The target is the regulator of chromosome segregation from Streptococcus pneumoniae serotype 2.

Target sequence: MSIEMTVSEIAEVLGLSRQAINNRVKELPEEDTDKNDKGVTVVTRSGLIKLEEIYKKTIFEDEPVSEDVKQRELMEILVDEKNAEILRLYEQLKAKDRQLSEKDEQMRIKDRQIAEKDKQLDQQQQLTLQAMKDQENLKLELDQAKEEVQSTKKGFFARLFGG

Starting minibinder sequence: SPKMTLKEQIAALRGYIAEHSDALRRLEALLDGPDDSPGTRREMHRLEDEAREASAKAQAVLAQ

Co-folded model of the target and the binder:
């Protein structure tokens, strides 16, 4: 049989104010509350068991049901709560896996960019070395041309006065 | 058929709930922590499997 209790009934059993119980009941999931035939909010069996855990007090007694049956019902509720928790953590684990995979790909892209920059630097160094060699060769060619001009002038004058 | 007594069901459920809670607590601690190493990632998945196994065992008891 299902059992349901109003906020007022729960407050009376616990010796607490109606407002205190009402505030706590508003924190319960939707399945833990319902409306009775008069439209008054009631707390279902599952909600009552949760309130008994919170307040550490017995709130309701079904027909003379053994403590063992009540304990088994509590453990079923706890299993359901833990299953919901694992679903939340599973989604967090999937999100973390995706984030780490994206980070790994970005690191691979950066490693490739560094390798390409290193190659470009080596190429620039080789071009610089070749330009320095070309500059030195041009200087040598200029010096040789200057000496040939000097020698041509000397030979010309030697033929005019030598004989 | 050979079914567990109610007291045996309670004892088994208490044990599986404890295993489940412990695995989830450890998993959450690793998820909140800074360590992204492959070893830690493997441990996270192992803890998830452990929690799922404990839940499956608890559900089998509840199905009786």
């Amino acid at each position: 049989m299902s059992i349901e209790m109003t906020v007022s009934e729960i407050a009376e059993v616990l010796g607490l104010s109606r407002q205190a119980i009402n505030n706590r009941v508003k924190e319960l999931p939707e399945e833990d509350t319902d409306k009775n035939d008069k439209g008054v909010t009631v707390v279902t069996r599952s909600g009552l068991i949760k309130l008994e855990e919170i307040y550490k007090k017995t709130i309701f007694e079904d027909e003379p049901v053994s403590e063992d049956v009540k304990q088994r019902e509590l453990m079923e509720i706890l299993v359901d709560e833990k299953n919901a928790e694992i679903l939340r953590l599973y989604e967090q684990l999937k999100a973390k896996d995706r984030q780490l995979s994206e980070k790994d790909e970005q690191m691979r892209i950066k490693d490739r960019q560094i390798a390409e920059k290193d190659k470009q630097l080596d190429q620039q160094q080789q071009l610089t070395l070749q330009a320095m060699k070309d500059q030195e060769n041009l200087k040598l060619e200029l010096d040789q041309a200057k000496e040939e001009v000097q020698s041509t002038k000397k030979g010309f004058f030697a033929r005019l006065f030598g004989g | 058929s050979p079914k567990m007594t109610l007291k045996e069901q309670i004892a088994a459920l208490r044990g599986y709930i404890a295993e489940h809670s412990d695995a989830l607590r450890r998993l959450e601690a690793l998820l909140d922590g800074p360590d992204d190493s492959p070893g830690t990632r493997r441990e996270m998945h192992r803890l998830e499997d452990e929690a799922r196994e404990a839940s499956a065992k608890a559900q089998a008891v509840l199905a009786q």

All structures and binding changes here are computational predictions rather than measurements.

## Mutant 1: position 48

The model's output for methionine in place of the binder's Glu48 is greatly improved binding. The starting design has no reliable placement on the target, whereas this mutant settles with Met48, on its second helix, against target Leu89, Tyr90 and Leu93. A flexible, nonpolar side chain probably suits this hydrophobic patch better than a carboxylate, which is costly to remove from water. This mutant becomes the parent sequence, the best design so far and the basis for further mutations.

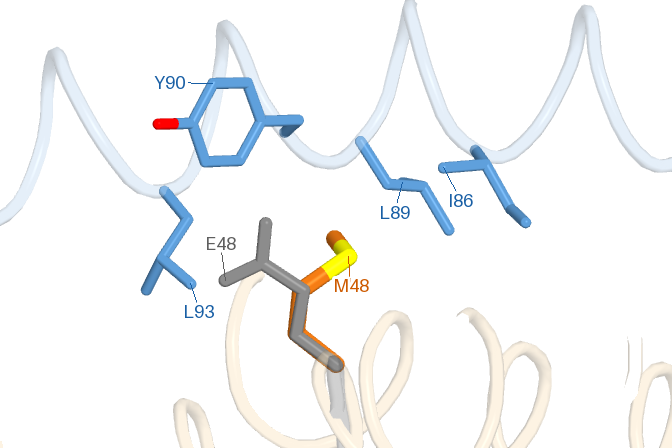
Methionine (orange) in place of Glu48 (gray), with target Ile86, Leu89, Tyr90 and Leu93 (blue). These views use one predicted model apiece and draw its polar contacts as dashes; only those that persist from model to model count as bonds in the text.

## Mutant 2: position 14

Scoring isoleucine in place of Arg14, on the binder's first helix, suggests unchanged predicted binding. Arginine rests against target Met75, while the shorter isoleucine only grazes Met75 and Gln71, and contacts elsewhere are both gained and lost. Extra hydrophobicity may be of little use when the side chain hardly reaches the surface. The parent sequence stays.

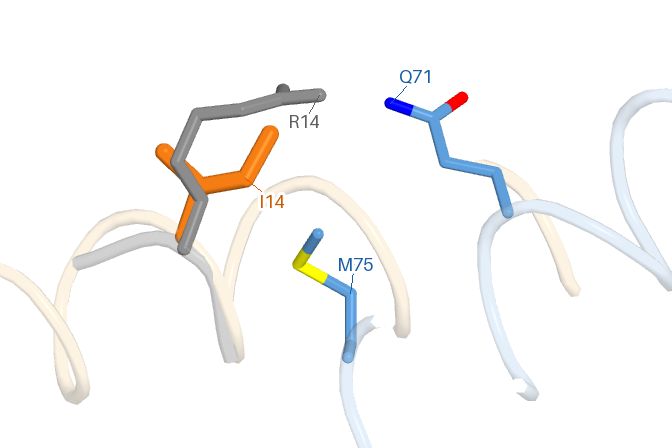
Isoleucine in place of Arg14, with target Gln71 and Met75.

## Mutant 3: position 52

With glutamate in place of Arg52, on the second helix, predicted binding is about the same as for the parent sequence. Arginine lies against target Ile86 and Tyr90, and glutamate keeps only the Ile86 contact. Since reversing the charge matters so little, this contact probably depends on the carbon stem that both side chains share. Arg52 is retained.

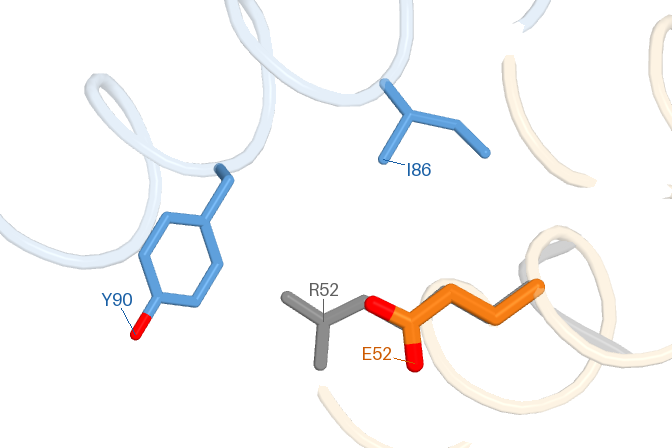
Glutamate in place of Arg52, with target Ile86 and Tyr90.

## Mutant 4: position 59

In the model, histidine in place of Gln59 renders the binder no more or less sticky toward the target. Glutamine, late in the second helix, brushes target Val79, Asp80 and Asn83. Histidine forms a hydrogen bond to Asn83, but binder His20 loses its own to the backbone of target Lys82, among other shifts. The gains and losses may cancel, and the mutation is not kept.

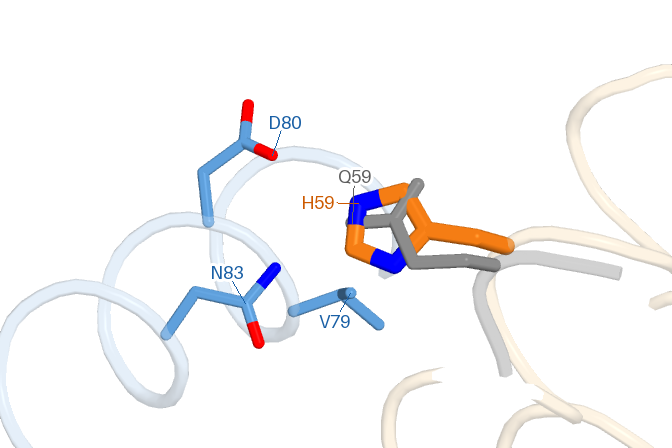
Histidine in place of Gln59, with target Val79, Asp80 and Asn83.

## Mutant 5: positions 20, 45 and 52

For leucine in place of His20, tyrosine in place of His45 and aspartate in place of Arg52, the model returns essentially unaltered binding. The binder nevertheless sits differently. Leu20, on the first helix, keeps histidine's contact with target Ile86 but loses Lys82. On the second helix, position 45 leaves target Leu93 and Asp97 for Met75, and position 52 trades Ile86 and Tyr90 for a salt bridge with target Lys82. This rearrangement says little about how each mutation would behave in the original pose. The parent sequence stands.

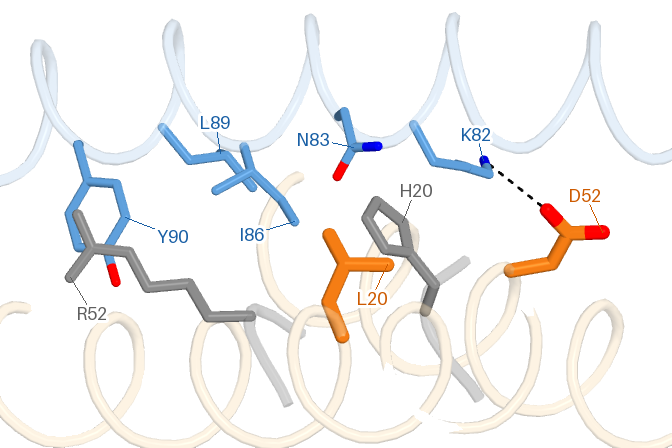
Leucine in place of His20 and aspartate in place of Arg52, with target Lys82, Asn83, Ile86, Leu89 and Tyr90.

## Mutant 6: positions 36, 45 and 48

Scoring threonine in place of Asp36, lysine in place of His45 and phenylalanine in place of Met48 predicts far poorer binding. The binder no longer docks convincingly. In the parent sequence, loop residue Asp36 forms salt bridges with target Lys96 and Lys103, His45 hydrogen-bonds to target Asp97, and Met48 occupies the hydrophobic patch. A rigid ring may fit that patch badly, or the lost polar contacts may add up, but the three effects cannot be separated here. None of the mutations is kept.

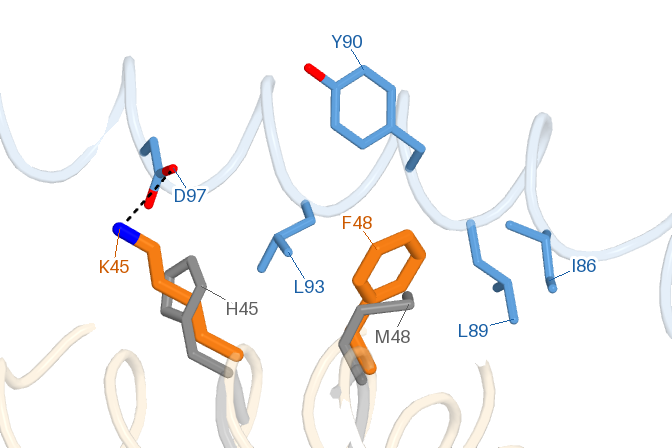
Phenylalanine in place of Met48 and lysine in place of His45, with target Ile86, Leu89, Tyr90, Leu93 and Asp97.

## Mutant 7: positions 27, 31 and 52

With isoleucine in place of Leu27, threonine in place of Leu31 and leucine in place of Arg52, computed binding is much weaker than for the parent sequence. Position 27 still meets target Leu89, and position 52 still meets target Ile86 and Tyr90. The clearest local change is late in the first helix, where Leu31 lies against target Gln92 and Leu93 but the smaller, polar threonine only skims Lys96. Contacts with target Asp68, Lys82 and Ile86 also disappear along that helix. Leu31 may help seat it, though this mutant does not isolate that role. The mutant is discarded.

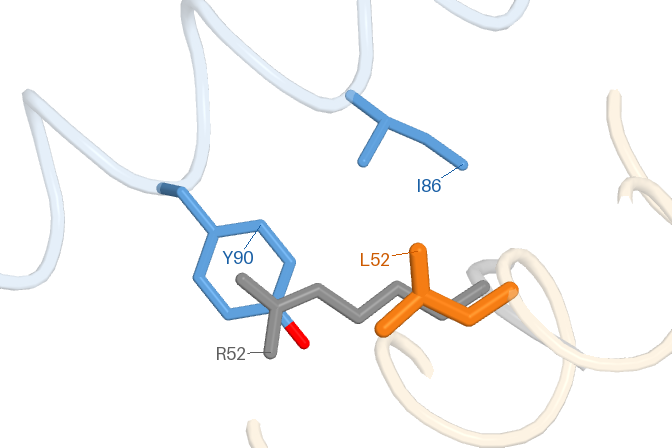
Leucine in place of Arg52, with target Ile86 and Tyr90.

## Mutant 8: positions 20, 28 and 48

As modelled, arginine in place of His20, leucine in place of Glu28 and lysine in place of Met48 make the binder far less sticky. No dependable pose remains. In the parent sequence, His20 touches target Lys82 and Ile86, and Glu28, also on the first helix, pairs with target Arg88. Lys48 is a plausible cause, since it returns a charge to the position facing the hydrophobic patch, but the other mutations could contribute. The parent sequence is unchanged.

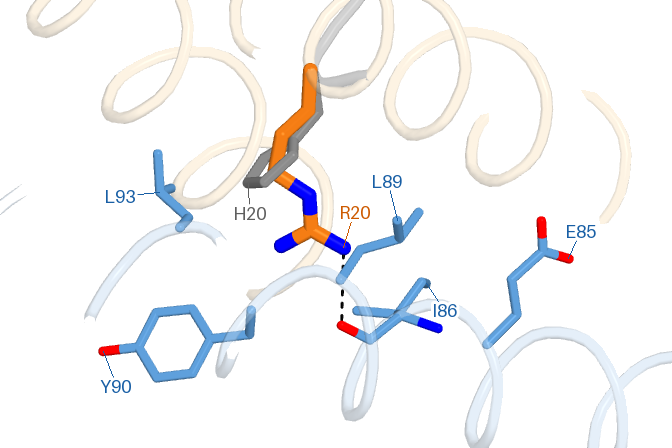
Arginine in place of His20, with the old binder laid onto the new pose and target Glu85, Ile86, Leu89, Tyr90 and Leu93 drawn.

## Mutant 9: positions 10 and 41

Model output for arginine in place of Ile10 and phenylalanine in place of Arg41 is severely impaired binding. Again the binder cannot be placed with confidence. Ile10, on the first helix, nestles among target Asp68, Gln71, Arg72 and Met75, while Arg41, on the second, leans on target Leu100. Crowding a long, positive side chain next to target Arg72 could be costly, although an effect of Phe41 cannot be excluded. Both mutations are dropped.

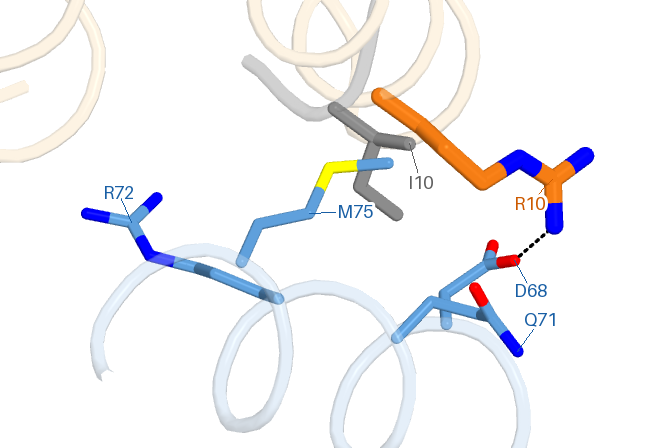
Arginine in place of Ile10, with target Asp68, Gln71, Arg72 and Met75.

## Mutant 10: positions 5 and 52

Scoring serine in place of Thr5 and methionine in place of Arg52 suggests slightly better predicted binding. Neither residue at loop position 5 makes a lasting contact with the target. Met52 keeps arginine's contact with target Ile86 and gives up Tyr90. An uncharged neighbour may suit Ile86, but the contacts do not clearly explain the gain. Both mutations enter the parent sequence.

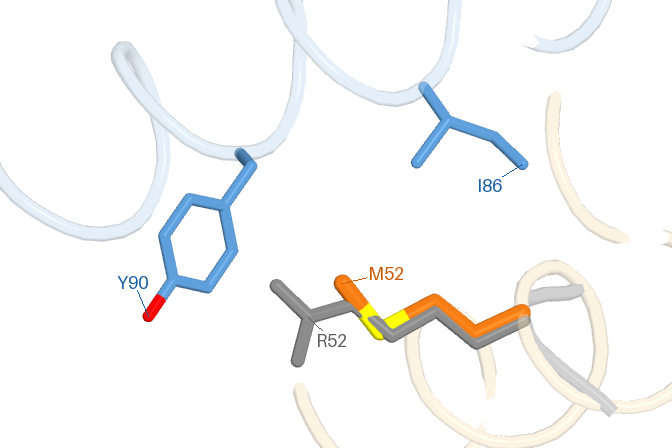
Methionine in place of Arg52, with target Ile86 and Tyr90.

## Mutant 11: positions 20, 28 and 45

With leucine in place of His20, arginine in place of Glu28 and tyrosine in place of His45, binding is predicted to be slightly stronger than for the parent sequence. Leu20 touches target Lys82 and Ile86, where histidine in this parent reaches only Lys82. Glu28 pairs with target Arg88 but sits near the like charge of target Glu85; Arg28 instead forms a salt bridge with Glu85 and stays against Leu89. Tyr45 preserves histidine's contact with target Leu93 and hydrogen bond to Asp97, and also lies against that aspartate.

Relief of repulsion and added packing could both help, although a few contacts elsewhere are lost and no single mutation can take the credit. All three are carried forward.

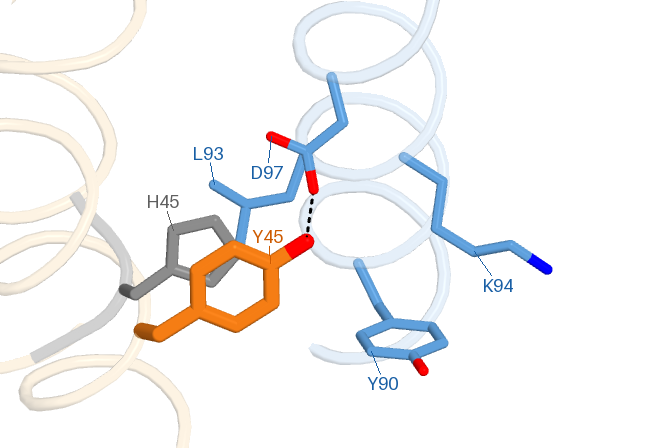
Tyrosine in place of His45, with target Tyr90, Leu93, Lys94 and Asp97.

## Mutant 12: positions 6 and 45

In the prediction, asparagine in place of Leu6 and arginine in place of Tyr45 leave the binder about as sticky as before. Leu6, at the start of the first helix, rests on target Asp68, Val69 and Arg72, which asparagine only grazes. Arg45 replaces tyrosine's packing and hydrogen bond with a salt bridge to target Asp97, while binder Lys7 loses its bridge to target Asp68. The new charge pair may offset the losses. Neither mutation is adopted.

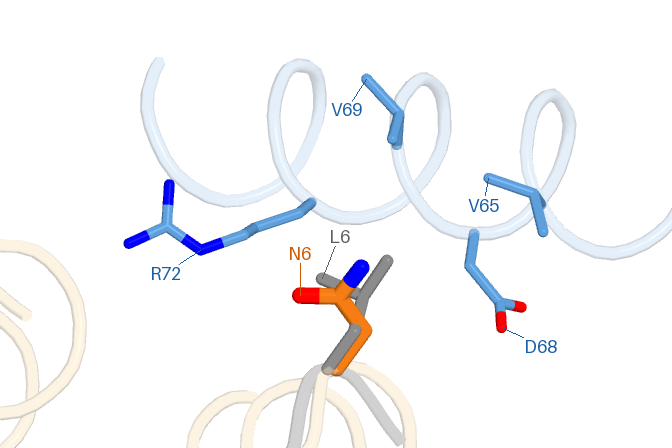
Asparagine in place of Leu6, with target Val65, Asp68, Val69 and Arg72.

## Mutant 13: positions 5, 20 and 48

For threonine in place of Ser5, methionine in place of Leu20 and isoleucine in place of Met48, the model reports binding that is essentially unaltered. Position 5 still has no stable contact, and Met20 adds target Val79 to leucine's partners. Ile48 keeps target Leu89 and Tyr90 but misses Leu93. Position 48 therefore seems to accept another aliphatic side chain, at least alongside these mutations. The parent sequence is retained.

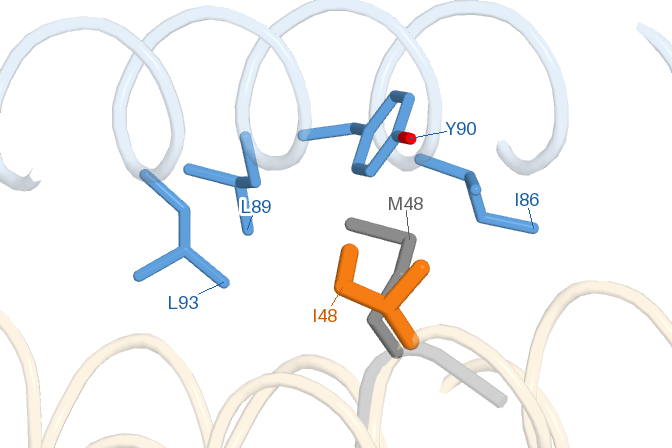
Isoleucine in place of Met48, with target Ile86, Leu89, Tyr90 and Leu93.

## Mutant 14: positions 7, 24 and 27

Scoring arginine in place of Lys7, tryptophan in place of Leu24 and isoleucine in place of Leu27, all on the first helix, predicts unchanged binding. Lys7 pairs with target Asp68, whereas Arg7 engages another region, bridging to target Glu52 and Asp62 and contacting Phe60, close to the like charge of target Arg45. Trp24 keeps target Glu85 and Ile86 and exchanges Lys82 for Leu89, which position 27 still touches. Meanwhile, binder Ile10 and Arg14 lose target Met75, and binder Leu20 loses target Ile86. The new contacts apparently come at the expense of old ones, and the mutant is set aside.

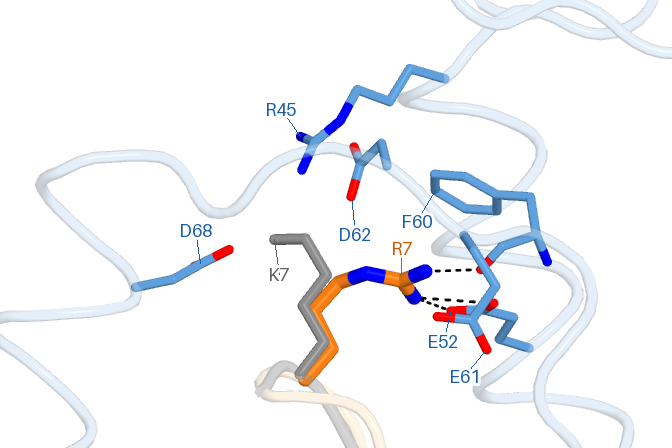
Arginine in place of Lys7, with the old binder laid onto the new pose and target Arg45, Glu52, Phe60, Glu61, Asp62 and Asp68 drawn.

## Mutant 15: position 36

With threonine in place of Asp36, in the binder's loop, expected binding is about the same as for the parent sequence. Threonine keeps the contact with target Leu100 but loses the salt bridge to Lys96, which gains a hydrogen bond from the backbone of binder Leu31. The bridge thus seems dispensable. This hints that Lys45 or Phe48 lies behind the large loss in mutant 6, although that mutant has a different parent. Asp36 stays.

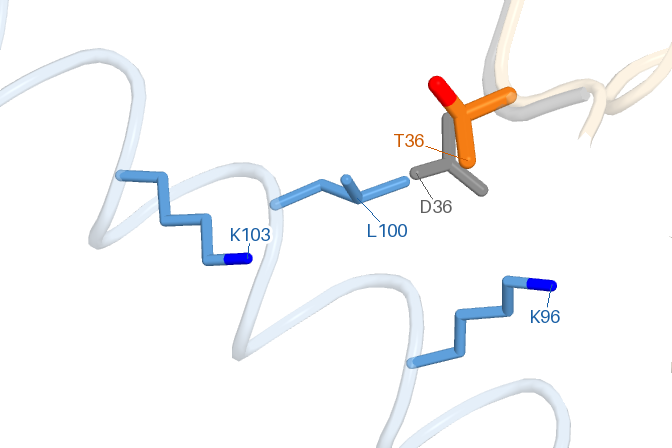
Threonine in place of Asp36, with target Lys96, Leu100 and Lys103.

## The final design

The best design overall is mutant 11: SPKMSLKEQIAALRGYIAELSDALRRLRALLDGPDDSPGTRREMYRLMDEAMEASAKAQAVLAQ

It differs from the start by Ser5, Leu20, Arg28, Tyr45, Met48 and Met52. Its predicted binding is far better, with the one large step coming from Met48, and its modelled interface is moderately confident.

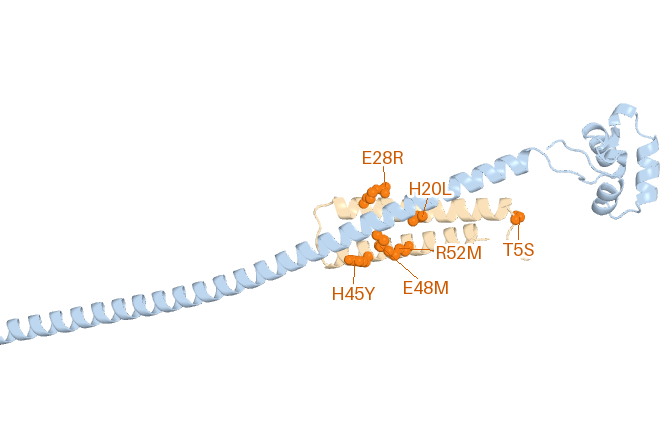
The final complex, with the target pale blue, the binder pale orange and the side chains that differ from the start as orange spheres.

## What this target wants

The predictions favor a binder whose two helices lay nonpolar side chains along a helical stretch of the target, especially over Ile86, Leu89, Tyr90 and Leu93. The firmest evidence is for methionine at binder position 48, where isoleucine also appears tolerable. Leucines at 20, 24, 27 and 31 and methionine at 52 surround it. Farther along, binder Ile10, Leu13 and Ile17 cover target Met75, though none of these three is tested alone.

Polar contacts appear more negotiable. The favored design pairs binder Arg28 with target Glu85, binder Tyr45 with target Asp97 and binder Lys7 with target Asp68, yet the single mutations at 14, 36 and 59 change little, even when a hydrogen bond or salt bridge comes or goes.

The predictions argue most clearly against a charge at binder position 48. Phenylalanine at 48, arginine at 10 and a small polar residue at 31 also look worth avoiding, with the caution that each is seen only together with other mutations.